# A nanobody against a bacterial YceI-like protein

The starting design was a 124-residue nanobody set against a bacterial lipid/polyisoprenoid-binding YceI-like domain-containing protein. Its CDR3 lay across a target helix and nearby strand residues, while its framework met a loop near the target's C-terminus.

Target sequence: MSTLTVRVSSTLLALALASVACNNNPTAGKTQAKTSEAVTPAPAAAPSENTQTIPLTKASGKVGFVGAKVTDKHEGSFADYSGSITLVDGAVEKSSVKVTIDIKSLEIEPDKLKSHLLSPDLFDSEKFPTSEFASTKIAPADGGKYEVTGNLTLHGVTKSISFPAEIAVSPSAVTVKAEFGINRKDFGIVYPGMPDDLIKDDVLIQLDLKADRS

Starting nanobody: EVQVVESGGGLVQPGGSLRLSCAASGFSFNDENRLVAWYRQAPGNQHERVAIITNGGSAQYRDSVKGRFTISRDNAKNTGYLQMNSLKSEDTAVYYCATIQQDPEDPLKNVFYWGQGTQVTVSS

The predicted pose of the binder on its target:
Amino acid sequence: MSTLTVRVSSTLLALALASVACNNNPTAGKTQAKTSEAVTPAPAAAPSENTQTIPLTKASGKVGFVGAKVTDKHEGSFADYSGSITLVDGAVEKSSVKVTIDIKSLEIEPDKLKSHLLSPDLFDSEKFPTSEFASTKIAPADGGKYEVTGNLTLHGVTKSISFPAEIAVSPSAVTVKAEFGINRKDFGIVYPGMPDDLIKDDVLIQLDLKADRS
Amino acid sequence: EVQVVESGGGLVQPGGSLRLSCAASGFSFNDENRLVAWYRQAPGNQHERVAIITNGGSAQYRDSVKGRFTISRDNAKNTGYLQMNSLKSEDTAVYYCATIQQDPEDPLKNVFYWGQGTQVTVSS
């Protein structure tokens, strides 16, 4: 007679409970613009090329952004901007864009956030009343998009940025849609109170523009 | 008068554990706009945030401490905690508790209330 004694080890208690995590990254799942030193603009188009200058006005659409802190996100836009698209031979990759944004045209809630953003703590709009973008290259990219490269001047700092955009040219309009991240600290936008780590470094840029051809 | 007092620092061997406490008085942690954070500073370095926790219990950690440190808070006791496990020599620093009051009208405006710091030394 043999008695089989089975020892069952007391059980594996589940080893870990997942920690609760909070991630308020406004650029999550979005392309980050490639940022480098400013680039010398290309020479003007040759005299024999057919060019059309198309104005960009505040009626052309949205120049927006999303900024965040540890606990919250805030959407803003700039109501006043101007510029032009120089369309060469109807070809996007031969064309260029220049835009000037009036920083004091900032629209964002609440009013005290707007006032603080415009102050010397961040945008410093009295010293740097405009932001400017001037393209240096537009090239075809994957998925029928374009890679737009240009010099962004923001907060008195100029950097070259490169980002994907949907660009379409029709007889009546040029349309541009883009959504990409930039790092505010690359442009010297650093909150002066210590520590500057409650505000996320990355800012999502949102463009939805239509320039009428007339 | 708002006061923040840390405790629980000390000398520990590599691989050891410490639990830091952050006792606050003069305000209530029940305010949804109150955050608790732990910072540290080693000699020659700037302050760096180690962990932060919201009123609702959502926490964020510095990458170098994820999985080893756990921040928590007891709102009824106005007390924050940092459980530090698997300590390494690079964790040697003065640890500061900060309680942070966010301004309900200006999301960029925050008031920090700092403790005096508690020394953590990881050495064999």

All structures and outcomes here were computational predictions, untested by experiment. Numbering is sequential along each chain rather than by an antibody scheme.

In CDR3, Leu108 nestled among target Leu113, His116, Leu117, Leu122 and Ile199. The binder's Tyr39, Arg49, Phe112 and Trp114 lined the target loop from Pro195 to Leu198.

## The helix-facing side of CDR3

The first mutant was Ala59Trp+Asp106Gly. Ala59 in CDR2 had grazed target Ala21 and Cys22, while Asp106 had rested against target Lys112 and hydrogen-bonded to His116. For this mutant, predicted affinity declined sharply. No reliable binding mode emerged, and either the added bulk or the lost hydrogen bond could have contributed.

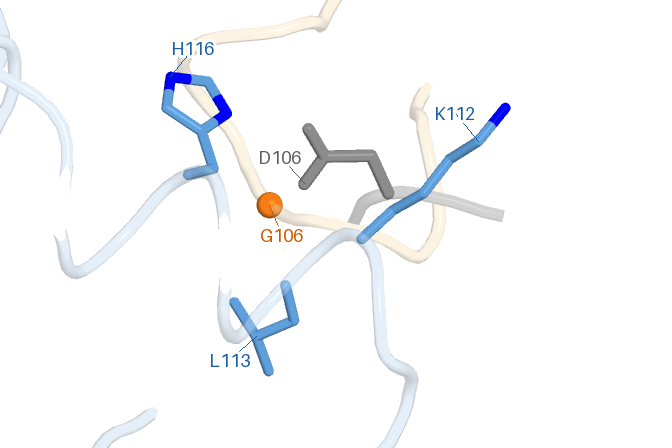
Asp106Gly overlaid on the earlier pose, with the old side chain gray, the new residue orange, and target Lys112, Leu113 and His116 blue. These views use one predicted model apiece and draw its polar contacts as dashes; some don't hold up in repeat predictions, and the text doesn't count them.

Asp106Thr+Phe112Leu changed the same aspartate along with Phe112, which had covered target Pro195 and Leu198. As far as modelled binding went, the pair was highly detrimental. The nanobody could not be placed with confidence, perhaps because two separate patches were disturbed together.

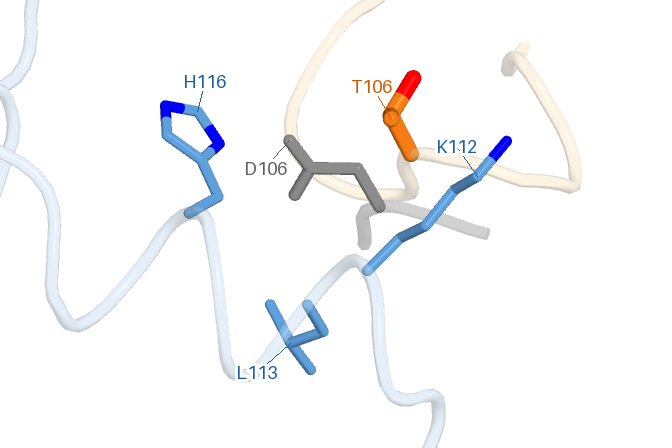
Asp106Thr with target Lys112, Leu113 and His116.

Leu35Gln+Lys109His replaced a CDR1 leucine that had leaned on target Thr71 and a CDR3 lysine that had brushed target His116 and Tyr191. This mutant was expected to bind far more weakly than the starting design. Its position was uncertain, though a polar glutamine may have suited the leucine's packing role poorly.

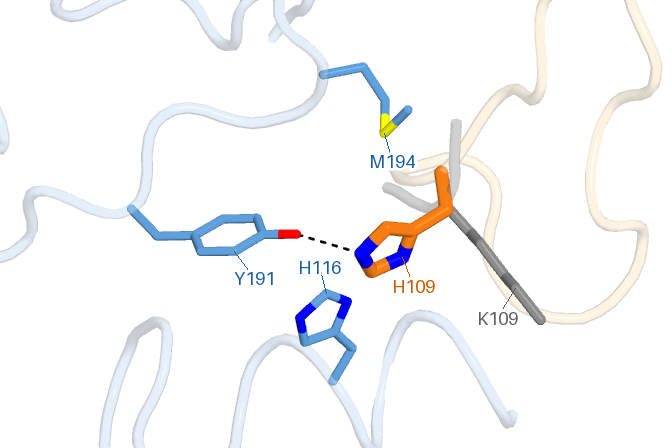
Lys109His with target His116, Tyr191 and Met194.

In Gln60Leu+Leu108Trp, the CDR2 glutamine had hydrogen-bonded to target Lys200 and the Cys22 backbone, and the leucine had filled the hydrophobic pocket. The computed verdict was an impaired binder relative to the start. Leu60 touched target Asn23 and Val70 but made neither hydrogen bond. Trp108 kept much of the pocket yet lost target His116 and the backbone bond to target Tyr191, suggesting an awkward fit for the larger ring.

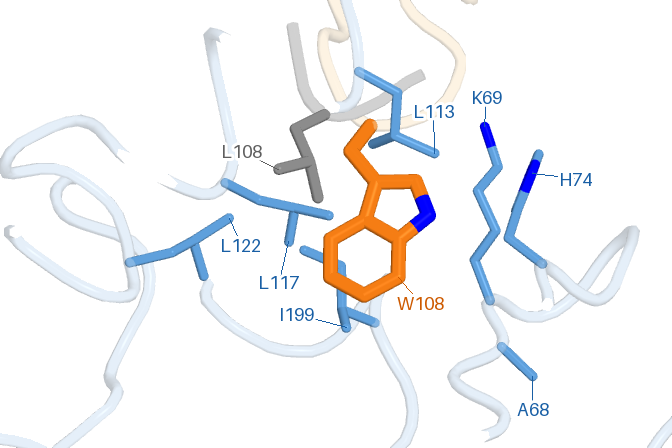
Leu108Trp with target residues including His74, Leu113, Leu117, Leu122 and Ile199.

## Around target Lys69 and Thr71

Ser58Arg+Gln102Glu altered a CDR2 serine with no lasting contact and a CDR3 glutamine that had just reached target Lys69 and Thr71. The pair rendered the nanobody a more potent binder in prediction, and it became the best design so far. Arg58 hydrogen-bonded to the target's Thr71 backbone, while Glu102 bonded to Thr71 and formed a salt bridge with Lys69. The pose shifted, and binder Asn110 also reached that lysine. Charge pairing probably helped, although neither replacement was tested alone.

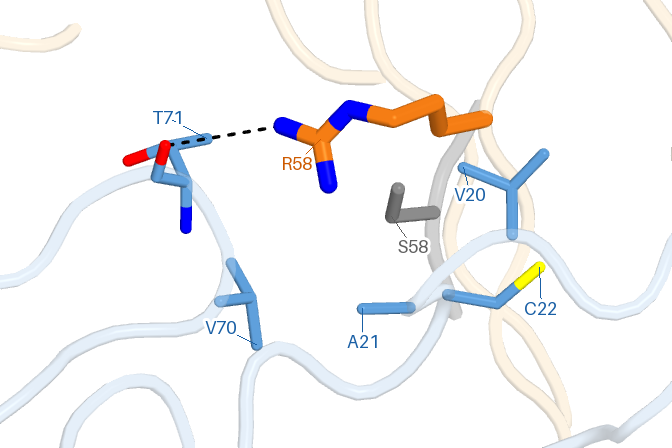
Ser58Arg with target Val20, Ala21, Cys22, Val70 and Thr71.

Tyr61Trp+Glu102Arg changed a CDR2 tyrosine without a steady partner and the glutamate now paired with target Lys69. Computed affinity fell steeply from the best design so far. No dependable complex remained, plausibly because arginine brought positive charge toward the lysine.

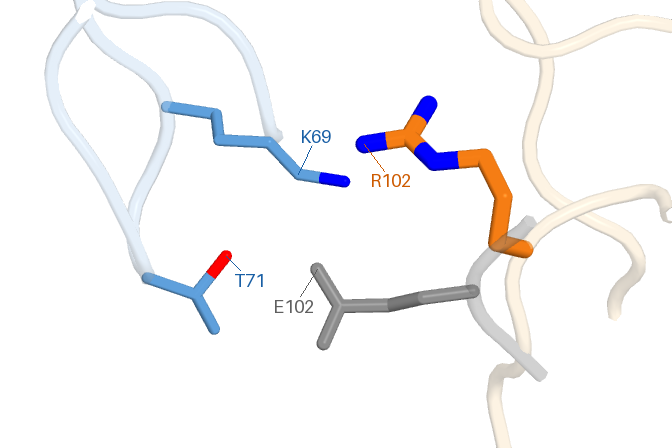
Glu102Arg overlaid on the earlier pose, with target Lys69 and Thr71.

Next came Ala59Thr+Pro107Ser. Ala59 now lacked any stable contact, whereas Pro107 in CDR3 had packed against target His74, Pro110 and Leu113, its backbone bonded to target Lys69. For predicted binding, the pair was beneficial, and both replacements were kept. Ser107 preserved the backbone bond and added a hydrogen bond to target His74. As the pose moved, binder Glu105 gained a main-chain bond with target Leu113. Thr59 found no partner, making serine the likelier contributor.

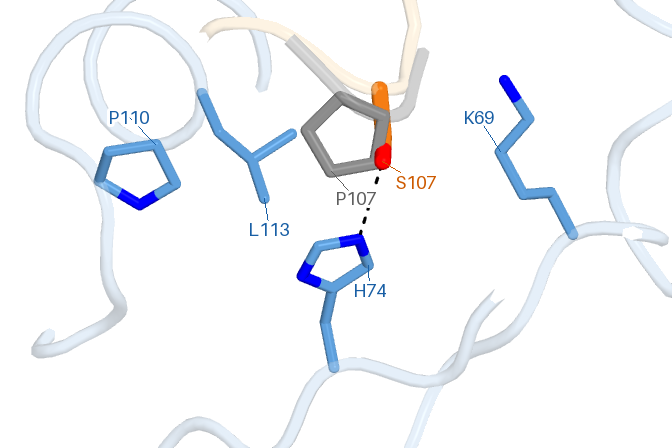
Pro107Ser with target Lys69, His74, Pro110 and Leu113.

## The CDR1 and CDR2 flank

Leu35Phe+Lys109Asp revisited the leucine on target Thr71 and the lysine skimming target His116 and Tyr191. Much weaker binding was predicted than for the best design so far. Phe35 still met Thr71 and Asp109 hardly reached Tyr191, but binder Tyr39 lost target Asp197, and binder Gln60 lost a bond to target Val70. The added bulk or reversed charge may have unsettled the wider interface.

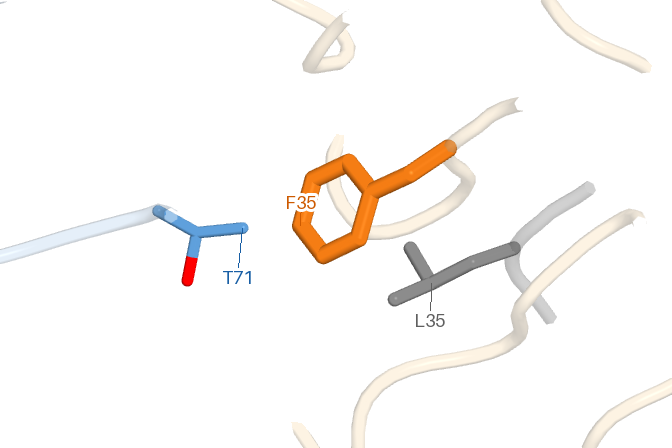
Leu35Phe with target Thr71.

Gln60Glu+Lys109Leu changed that same lysine and the glutamine, which by now bonded to the target's Val70 backbone. The modelled verdict was an improved binder, and this became the best design so far. Glu60 formed a salt bridge with target Lys200 and bonded to the Asn24 backbone, while Leu109 settled against target His116. Binder Tyr39 and Arg49 traded some contacts with target Asp197 for bonds to Asp196. Both the new charge pair and the closer packing could have helped.

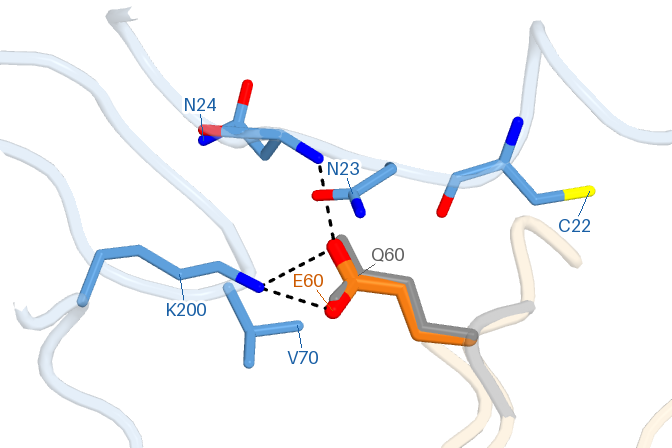
Gln60Glu, with the old binder overlaid on the new pose, beside target Cys22, Asn23, Asn24, Val70 and Lys200.

Gly56Ser+Gln101Glu involved a CDR2 and a CDR3 residue, neither in regular contact with the target. The pair left the nanobody less potent in predicted binding. Neither new side chain engaged the target, so the contacts offered no explanation.

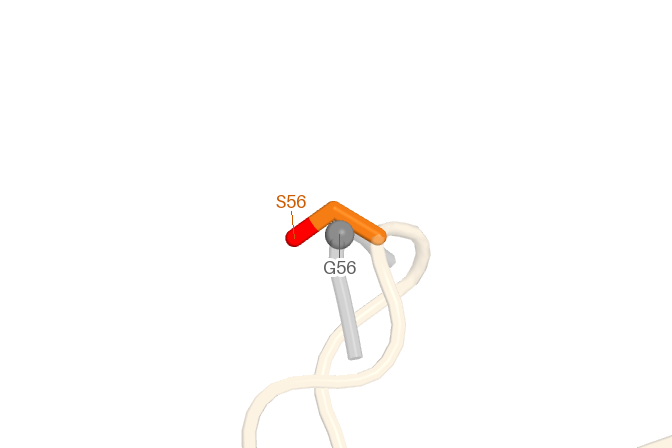
Gly56Ser, with no target residue near enough to draw.

## CDR3 between helix and strands

Asp106Gly+Leu108Tyr replaced the aspartate bonded to target His116 and the pocket leucine. Modelled affinity declined relative to the best design so far. Gly106 made only glancing contacts. Tyr108 hydrogen-bonded to target His74 but gave up Leu122 and Tyr191, and binder Ser107 lost its bonds to target Lys69 and His74. As with tryptophan, an aromatic ring may have fitted less well, though the glycine could share the blame.

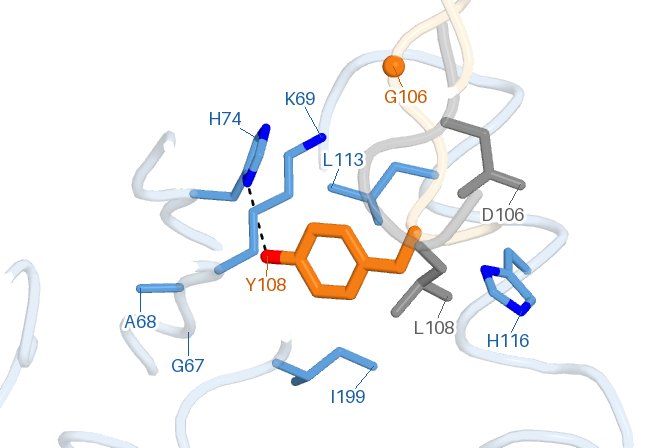
Asp106Gly+Leu108Tyr with target residues including Lys69, His74, Leu113, His116 and Ile199.

Glu102Arg+Leu108Lys exchanged the salt-bridge partner of target Lys69 and, again, the pocket leucine. In terms of computed binding, this was severely detrimental. No trustworthy pose was found, probably reflecting like charges at the lysine and the cost of burying a charge among hydrophobic residues.

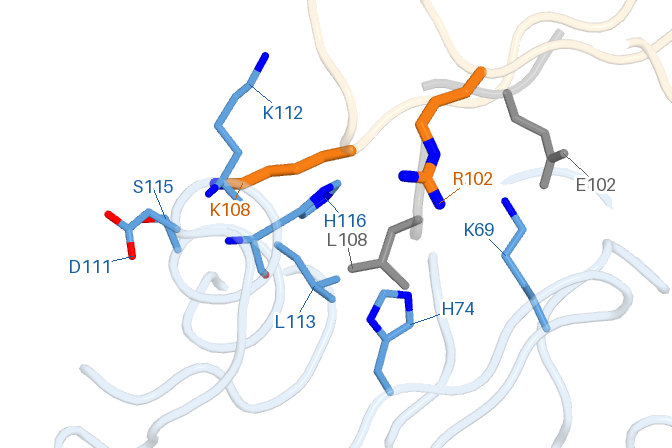
Glu102Arg+Leu108Lys overlaid on the earlier pose, with target residues including Lys69, His74, Leu113 and His116.

In Glu105Trp+Asn110Gln, the glutamate had lain against target Lys112 and shared a backbone bond with Leu113, while the asparagine had bonded to target Lys69 and touched Leu198. This mutant was expected to bind more weakly than the best design so far. Trp105 only skimmed the helix, and Gln110 bonded to the target's Leu198 backbone instead of Lys69. Either lost hydrogen bond might have mattered.

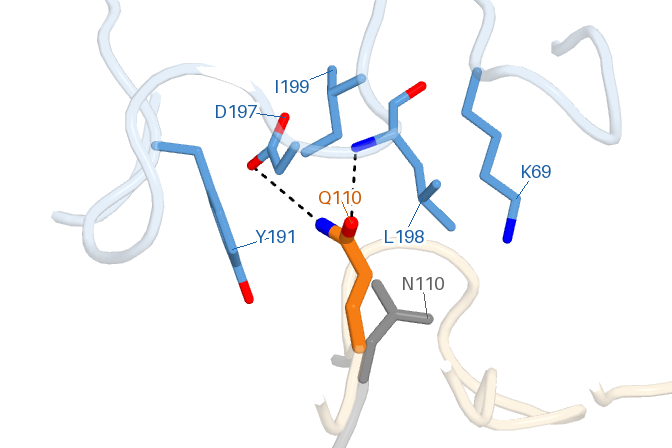
Asn110Gln with target Lys69, Tyr191, Asp197, Leu198 and Ile199.

Glu102Arg+Pro104Leu changed the glutamate holding target Lys69 and Thr71, plus a proline with no persistent contact. The predicted verdict was a greatly impaired binder. Arg102 formed a salt bridge with target Asp72 instead, Leu104 remained unengaged, and framework bonds to target Asp196 were lost. The new charge pair apparently could not substitute for the old.

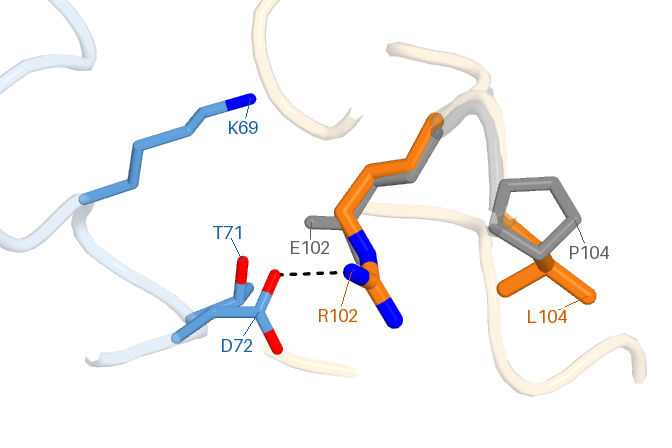
Glu102Arg+Pro104Leu with target Lys69, Thr71 and Asp72.

Ser107Asp+Asn110Glu replaced two hydrogen-bond partners of target Lys69, the serine also bonding to target His74. The pair rendered the nanobody far less potent in modelled binding. Glu110 gained a salt bridge with Lys69 and Asp107 kept the serine's bonds, but Asp107 sat near target Asp72, and binder Leu108 lost target Leu122. Repulsion and looser packing may have outweighed the bridge.

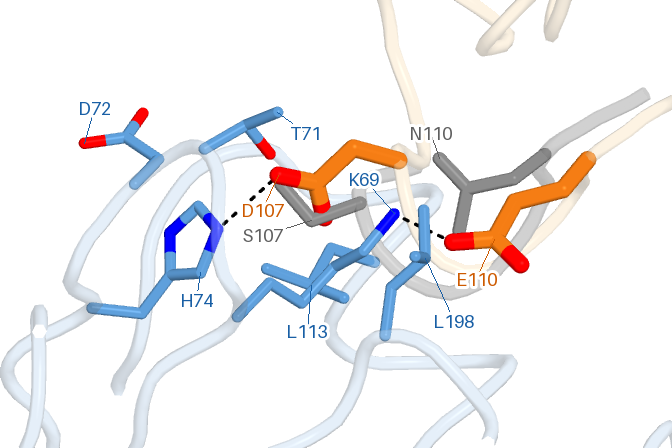
Ser107Asp+Asn110Glu with target Lys69, Thr71, Asp72, His74, Leu113 and Leu198.

## The whole interface

The best design overall carried Ser58Arg+Ala59Thr+Gln60Glu+Gln102Glu+Pro107Ser+Lys109Leu. It was predicted to bind far better than the start, with a confidently modelled interface.

Final nanobody: EVQVVESGGGLVQPGGSLRLSCAASGFSFNDENRLVAWYRQAPGNQHERVAIITNGGRTEYRDSVKGRFTISRDNAKNTGYLQMNSLKSEDTAVYYCATIQEDPEDSLLNVFYWGQGTQVTVSS

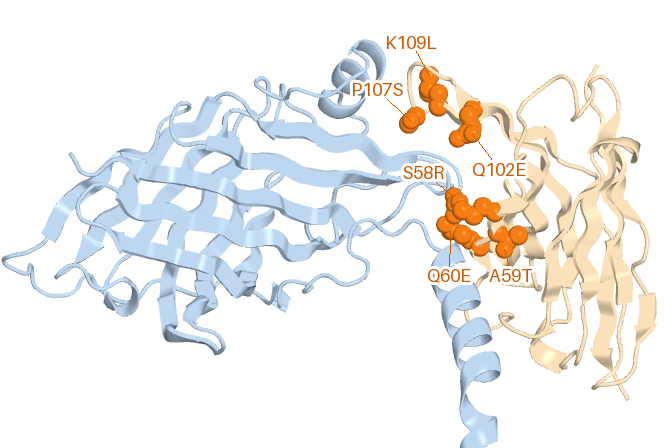
The final complex, with the target pale blue, the binder pale orange, and side chains differing from the start as orange spheres.

Because replacements came in pairs, single-position preferences remained inferences. The predictions favored a binder with Leu108 in the hydrophobic pocket, Asp106 and Leu109 against target His116, and Leu35 and Phe112 on target Leu198. Around target Lys69, they favored an acid at binder position 102, supported by small, neutral hydrogen-bonding residues at 107 and 110. In CDR2, they favored Arg58 reaching the target backbone and Glu60 facing target Lys200.

They disfavored binders with aromatic or charged residues at 108, arginine at 102, or acids at both 107 and 110, along with every mutant that gave up Leu35 or Asp106.